Designing a minibinder for GDP-mannose pyrophosphatase from Azorhizobium

Target sequence: MTKTPFQDEPARIDILDETLIYKGFRRFERYDLRLHTPGAEPVVQTREILRVGGAVGILAIDPVRDAIVLLRQFRLTAHMATGRGELIEIPAGLIEPGEDPALTARRECIEETGLDPVEVDFLFSCLVSPGAVDEMAWFYLAFVDASNLPETTGAADETEVIRPFLVPLDRAIAALDDGSSLANGYLRLALMWIALHRADVAARGEAWLARRAA

Starting binder: GREEARQRRIRNLERQARFMIEAMEKNLKRVERDGGFSPEYEYFYRKMQRTLARVLRALAEAKAQ

This is the structural model for those sequences.
């Protein structure tokens, strides 16, 4: 039986070649590399990757209304993959190079929902699609007062309009039982995390309310 | 009451504006450090600028009652 630690580990590689295939908003690159695996001969690989970098996702919960703030937003890739390009998403966005991910999470929440959580709590991080993209996502829990949620957060001169809305938290979690109606990965991860930690989320929400009243 | 809720909304909007101004200032410092704007830095700056404009409009509306 192979004994492997149940944790991600560093790899030994040599980068043999690196080619920029295309540079638009993002870089699409090809790497030739040699991979060293203990007990095996080195393997030469070629990988084509899209360089995305870091992003945040925000679980923005209104503990008074027992609800989560979500977004309706068009995604071309979702439309191409499923025919249903008007996704439901959590607030999310790219980390500006050099920006603290927690500050990014607060900023994106304001930008996309119009609500300022003031504080955010880190939950977990994950790679989104490591076979093809280097996107690392940091997920944050945030509590908000959604009493003045705007109808949109886009501008007329922008390419997209973002439409925030509230969903009762139990309804959002129950939607996980439908295997195909919600395709956004950040959203599914966020809802699964909340479902696994529902009592803790409730307790943190009560603490947040107590601090605001003090 | 209604006046207290209005004042609380004004304070919230003022806090948002200050935070967005600080975020935009940090973005510009990173731009200066890195030798100028790039499409990526312009993308972030324009999002922040749009957001600040929305917050300031909402603030003006709240103050006008």
């Amino acid at each position: 039986m192979t004994k492997t630690p149940f944790q991600d580990e560093p790899a030994r590689i040599d980068i043999l070649d690196e080619t920029l295939i295309y540079k638009g908003f993002r870089r699409f690159e090809r790497y030739d590399l040699r991979l060293h695996t203990p007990g095996a001969e080195p393997v030469v690989q070629t990988r084509e990757i899209l360089r995305v970098g870091g992003a945040v996702g925000i679980l923005a919960i209104d503990p008074v209304r027992d609800a989560i703030v979500l977004l309706r937003q068009f995604r071309l890739t979702a439309h191409m993959a499923t025919g249903r390009g008007e996704l439901i998403e959590i607030p999310a966005g790219l980390i500006e190079p050099g920006e603290d991910p927690a500050l990014t999470a607060r900023r994106e929440c304001i930008e996309e929902t119009g609500l300022d959580p003031v504080e955010v709590d880190f939950l977990f991080s994950c790679l989104v699609s490591p076979g093809a993209v280097d996107e690392m996502a940091w997920f944050y829990l945030a509590f908000v007062d959604a009493s003045n949620l705007p109808e949109t957060t886009g501008a007329a001169d922008e390419t997209e309009v973002i439409r925030p809305f509230l969903v009762p938290l139990d309804r959002a979690i129950a939607a996980l039982d439908d295997g195909s109606s919600l395709a956004n990965g950040y959203l599914r991860l966020a809802l699964m995390w909340i479902a696994l930690h529902r009592a803790d989320v409730a307790a943190r929400g009560e603490a947040w309310l107590a601090r605001r009243a003090a | 009451g209604r006046e207290e809720a209005r004042q609380r909304r004004i304070r919230n909007l003022e806090r948002q504006a200050r935070f967005m101004i600080e975020a935009m200032e940090k973005n510009l410092k990173r731009v200066e450090r890195d030798g100028g704007f790039s499409p990526e830095y312009e993308y972030f700056y324009r999002k922040m600028q749009r957001t600040l404009a929305r917050v300031l409009r909402a603030l003006a509306e709240a103050k006008a009652q």

All structures and effects on binding described here come from computation, not from experiment.

Step 1. What does R9T+F19Y do in the binder's first helix? Result: predicted binding is far weaker, and the starting design remains the incumbent, the best so far. Binder R9 only grazes target N148, whereas F19 rests against target R106, R107 and I110. The variant has no reliable pose, and this step cannot separate the two substitutions.

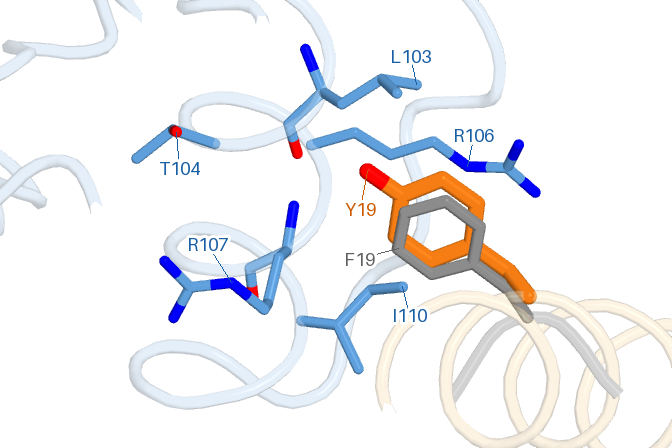
F19Y, laid onto the incumbent's pose, near target R106, R107 and I110, with the old side chain gray, the new one orange and target residues blue. In every panel, a dashed line is a polar contact in that particular model; the text goes by what most predictions agree on, which may be fewer bonds.

Step 2. How does N27R+Y41V, one substitution in each helix, fare? Result: computed binding goes down, so the incumbent stays. Binder position 27 trades a hydrogen bond to target E96 for a salt bridge, and V41 loses the tyrosine's light touch on target E96 and P97. Binder Y43 gains a hydrogen bond to target E160, but R30 loses its packing on E96 and its bond to the P97 backbone. The new arginine may displace its neighbour.

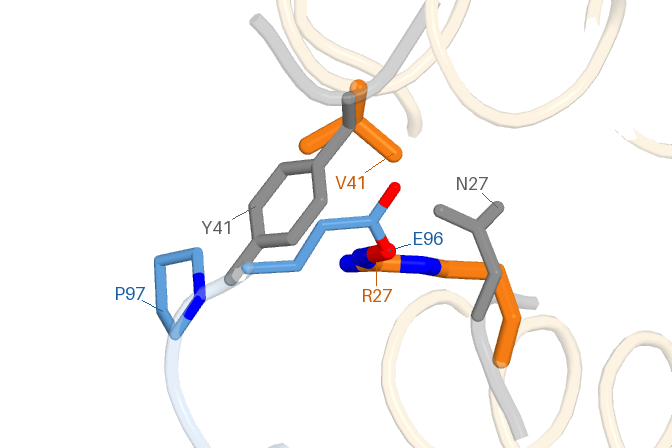
N27R+Y41V beside target E96 and P97.

Step 3. What follows from E40Q in the second helix? Result: the variant is predicted to bind more tightly and becomes the incumbent. The glutamate hardly reaches target F25, while the glutamine packs against it and hydrogen-bonds to its backbone. An amide can donate a hydrogen bond where a carboxylate cannot, which may be the advantage. Binder Y43 also gains a hydrogen bond to target E160, and K47 a salt bridge to target E112.

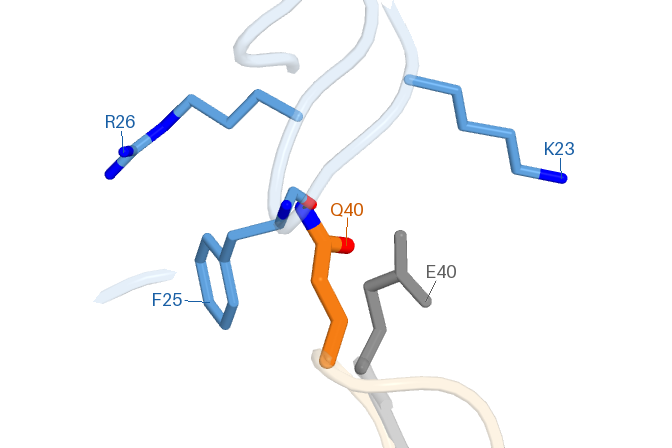
E40Q with target K23, F25 and R26.

Step 4. And R33Y, late in the first helix? Result: predicted binding is weaker, and the substitution is dropped. Binder R33 brushes target P97, the tyrosine finds no lasting partner, and binder R30 picks up packing on target G98. These small shifts do not explain the decline.

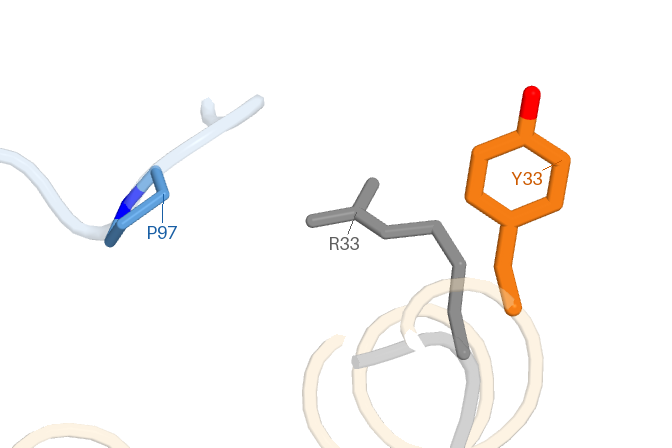
R33Y near target P97.

Step 5. What happens with Q16R in the first helix? Result: computed binding goes down sharply, leaving the incumbent in place. Binder Q16 packs on target D116 and hydrogen-bonds to the backbone of target G114. Arginine could in principle pair with the aspartate, yet no dependable pose emerges. The site may need glutamine's particular length and bonding geometry.

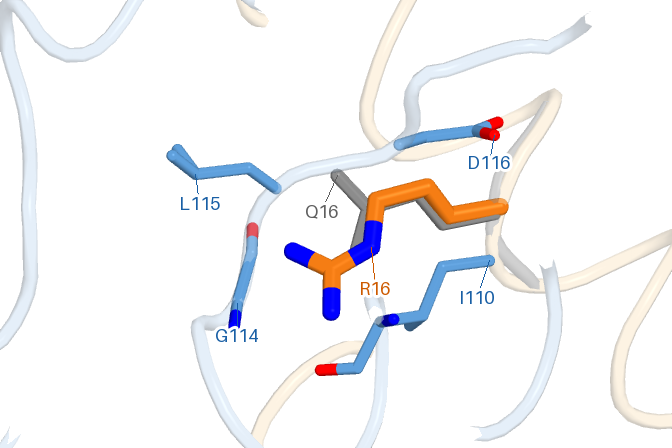
Q16R, laid onto the incumbent's pose, with target I110, G114 and D116.

Step 6. What does F19Y do alone? Result: the variant is predicted to bind far more weakly and is set aside. Its placement on the target becomes uncertain. Binder F19 lies against target I110, R106 and R107, and arginine's long stem makes a good surface for a ring. The added hydroxyl probably lacks room or a polar partner there, and it could by itself account for step 1.

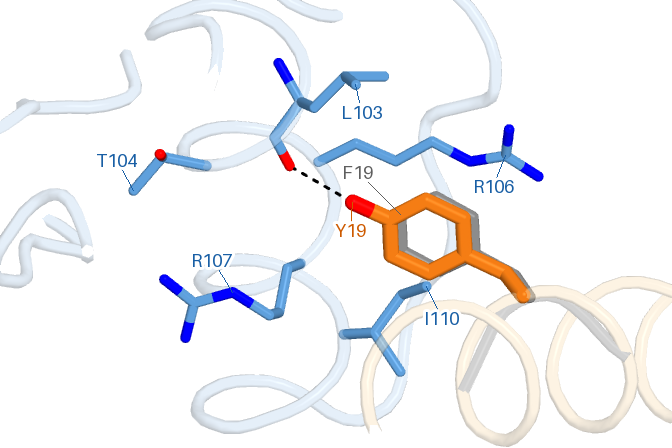
F19Y among target L103, R106, R107 and I110.

Step 7. Where does R9W+N27L, both in the first helix, lead? Result: predicted binding is stronger, and both substitutions enter the incumbent. Binder W9 lays its broad ring on target N148, which the arginine only skimmed. L27 gives up the hydrogen bond to target E96 and scarcely meets it, and binder R54 loses its bond to the target E111 backbone. The new packing may outweigh these losses, though neither substitution is tested alone.

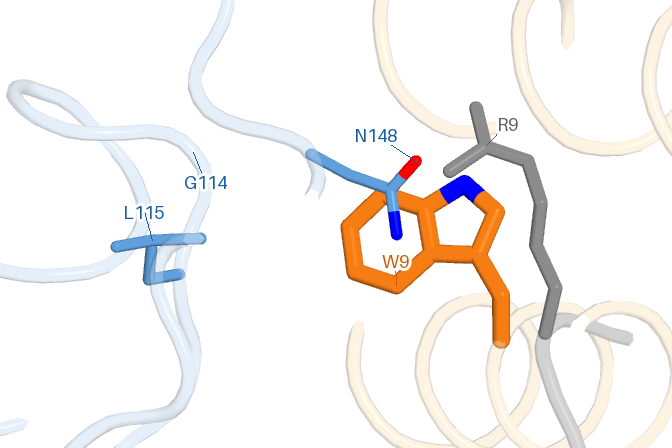
R9W with target G114, L115 and N148.

Step 8. What about A23E+K47I+R54S, spread over both helices? Result: computed binding falls steeply, and the incumbent stands. Binder A23 just touches target R107, K47 forms salt bridges with target E108, E111 and E112, and R54 hydrogen-bonds to the target I110 backbone. The variant cannot be placed with confidence. Removing the lysine from that acidic cluster is a plausible cause, but the other substitutions may contribute.

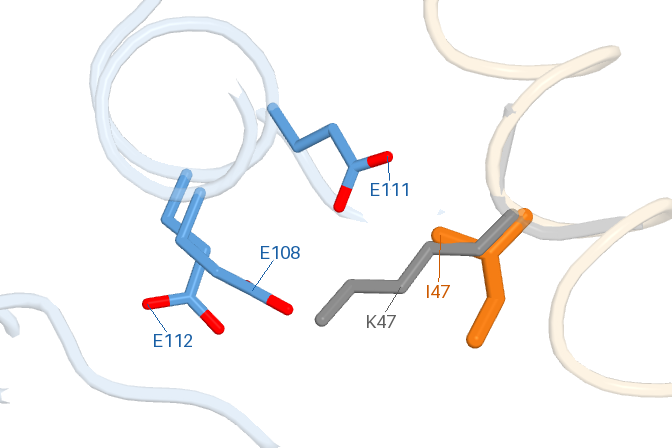
K47I, laid onto the incumbent's pose, facing target E108, E111 and E112.

Step 9. How does the binder respond to F19H+Q40E? Result: predicted binding is much weaker, so neither is kept. No convincing pose is found. Histidine puts a smaller, polar ring where binder F19 meets target R106, R107 and I110, and glutamate removes the amide that bonds to target F25. Either could hurt, although the starting design holds its pose with E40, which points toward position 19.

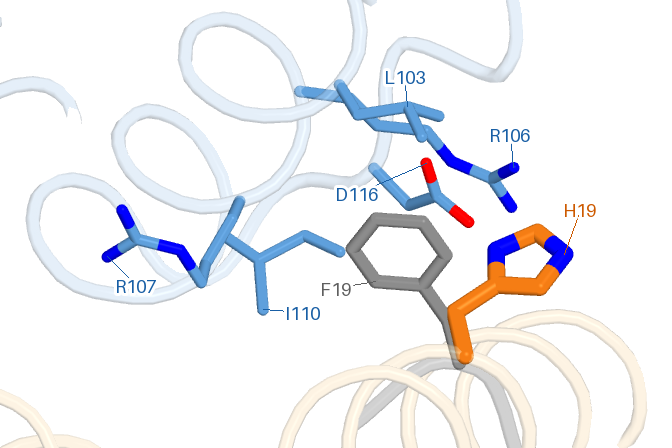
F19H, laid onto the incumbent's pose, with target R106, R107 and I110.

Step 10. What is the effect of Y41Q in the second helix? Result: computed binding is about the same, and the incumbent is retained. Binder Y41 packs on target P97, while the glutamine makes no persistent contact. Binder L27 meanwhile settles against target E96. The ring's contact seems dispensable, or else is compensated.

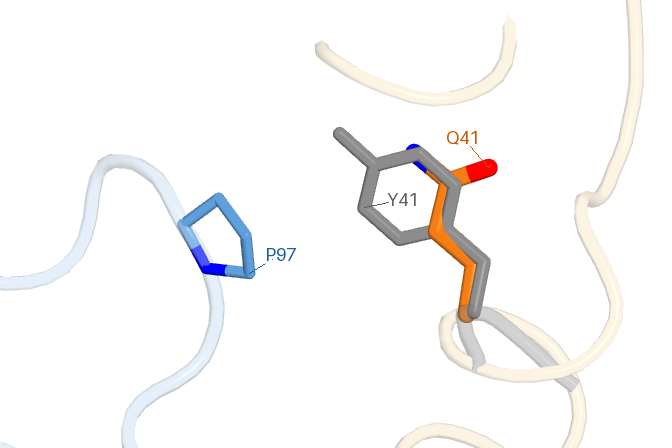
Y41Q beside target P97.

Step 11. What if W9R+Q40E restores two starting residues? Result: the variant is predicted to bind more weakly and does not replace the incumbent. Binder R9 still packs on target N148, and R54 regains its bond to the target E111 backbone. E40, however, loses the hydrogen bond to target F25 and only skirts F25 and P97. This agrees with step 3, though the tryptophan's share remains unknown.

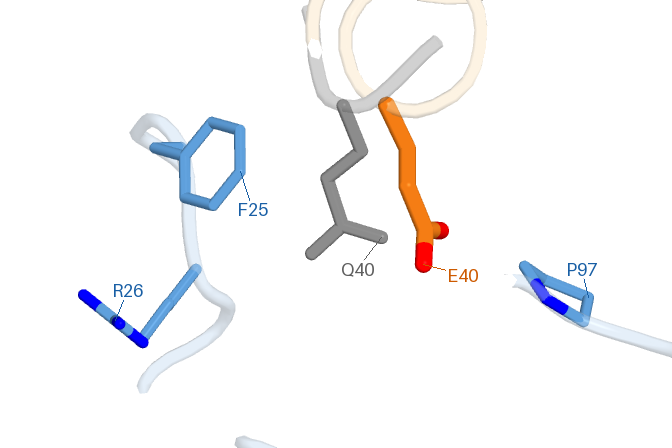
Q40E with target F25, R26 and P97.

Step 12. What comes of R15H+R50N+T51S, across both helices? Result: computed binding goes down, and all three are discarded. Binder R15, despite lying near the like-charged target R106, forms a salt bridge with target D116 and packs on V118; histidine keeps only a faint contact with D116. N50 packs on target A155, which the arginine only grazed, and S51 preserves threonine's packing on target E111. The losses at position 15 are the likeliest cause.

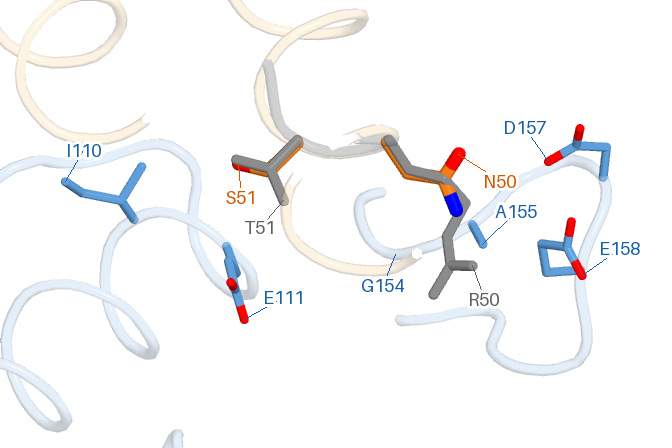
R50N+T51S with target E111, A155 and D157.

Step 13. How does Q16L compare? Result: predicted binding is far weaker, and the incumbent keeps its glutamine. Leucine still packs on target I110 and D116, but its side chain cannot hydrogen-bond to the G114 backbone. Binder R15 also slips off target V118, and M20 off target I110. Together with step 5, this suggests that a well-placed amide seats the helix.

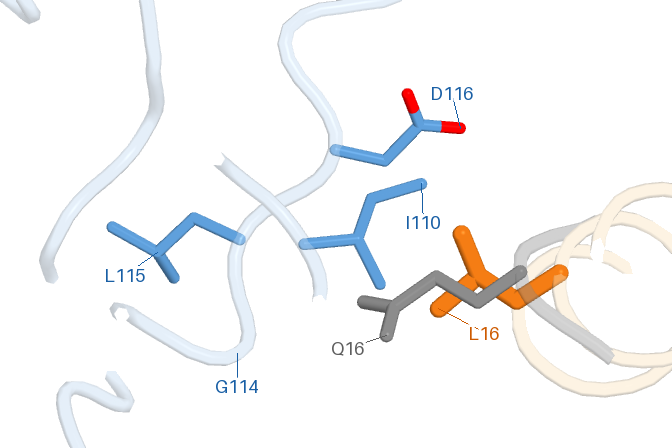
Q16L with target I110, G114 and D116.

Step 14. What does M48Q+R50I do in the second helix? Result: computed binding drops a long way, and the incumbent is unchanged. Binder M48 packs on target R107, while R50 lightly touches target A155 and D157. The variant has no trustworthy pose. Making the methionine's contact polar may be costly, but the isoleucine cannot be cleared.

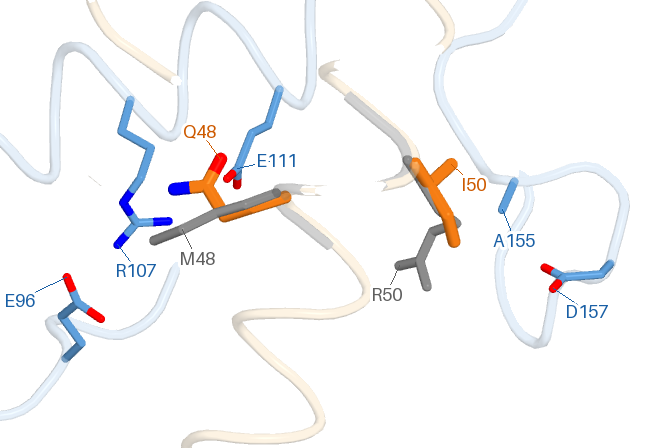
M48Q+R50I, laid onto the incumbent's pose, near target R107, A155 and D157.

Step 15. What is the outcome of F19T+M48L+T51Y? Result: the variant is predicted to bind much more weakly and is not carried forward. Its pose is unresolved. Threonine removes the binder's ring from target R106, R107 and I110, leucine reshapes the contact with R107, and tyrosine adds bulk where T51 meets target E111. Blame cannot be divided, though the result fits the earlier sensitivity of position 19.

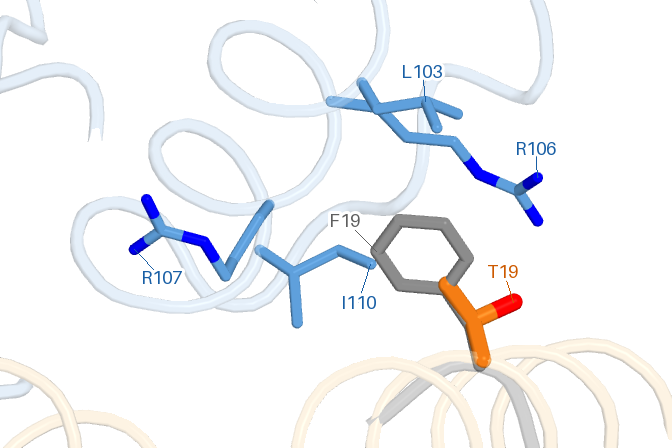
F19T, laid onto the incumbent's pose, with target R106, R107 and I110.

Step 16. What does N12S+I21T+F44A do across the two helices? Result: predicted binding is stronger, and this variant becomes the incumbent. Binder position 12 grazes target D116 before and after, and position 21 makes no regular contact. A44 gives up the ring's packing on target L94 and E96, barely reaching the latter, and binder R30 loses its salt bridge to E96. Yet F19 now extends to target L103, and R54 again bonds to the target E111 backbone. Less bulk may let the helices settle, but no single substitution can be credited.

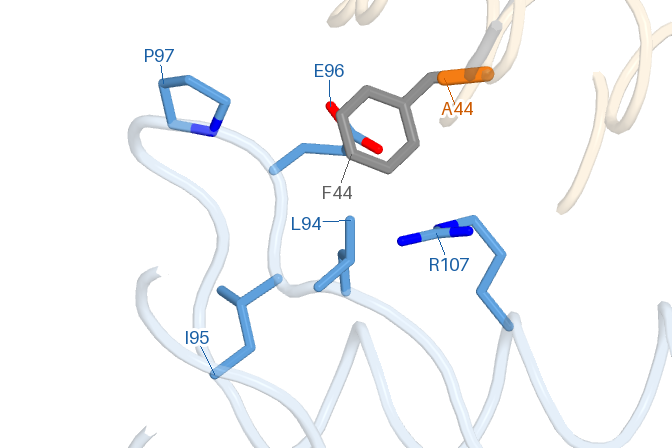
F44A with target L94, I95 and E96.

The best design carries R9W+N12S+I21T+N27L+E40Q+F44A. It is predicted to bind far more tightly than the start, with a confidently modelled interface.

Final binder: GREEARQRWIRSLERQARFMTEAMEKLLKRVERDGGFSPQYEYAYRKMQRTLARVLRALAEAKAQ

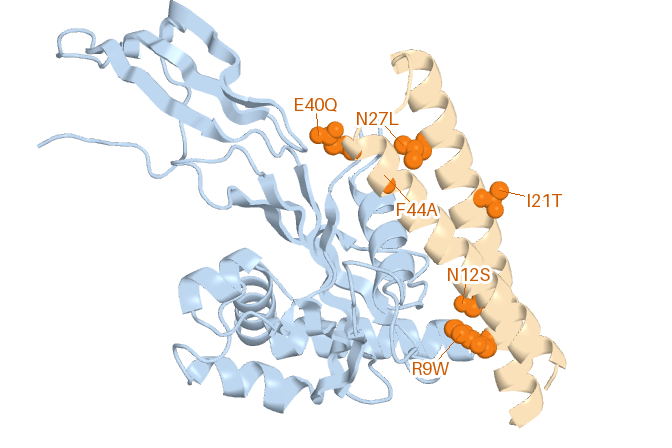
The final complex, with the target pale blue, the binder pale orange and side chains that differ from the start as orange spheres.

What does this target want? The predictions favor nonpolar packing on its helix from L103 to E111, chiefly through binder F19, with M20 and M48 alongside. They favor glutamine at binder positions 16 and 40, bonding to the backbones of target G114 and F25. Positive side chains appear to suit the acidic sites, with binder R15 at target D116 and K47 at target E108, E111 and E112. Binder W9 on target L115 and N148, Y43 at target E160 and R54 on the target I110 and E111 backbone add contacts whose separate worth is untested.

The predictions argue against tyrosine, and probably other polar residues, at binder position 19, arginine or leucine at 16, tyrosine at 33 and glutamate at 40. Large rings at binder positions 41 and 44 seem optional, as do polar bonds to target E96.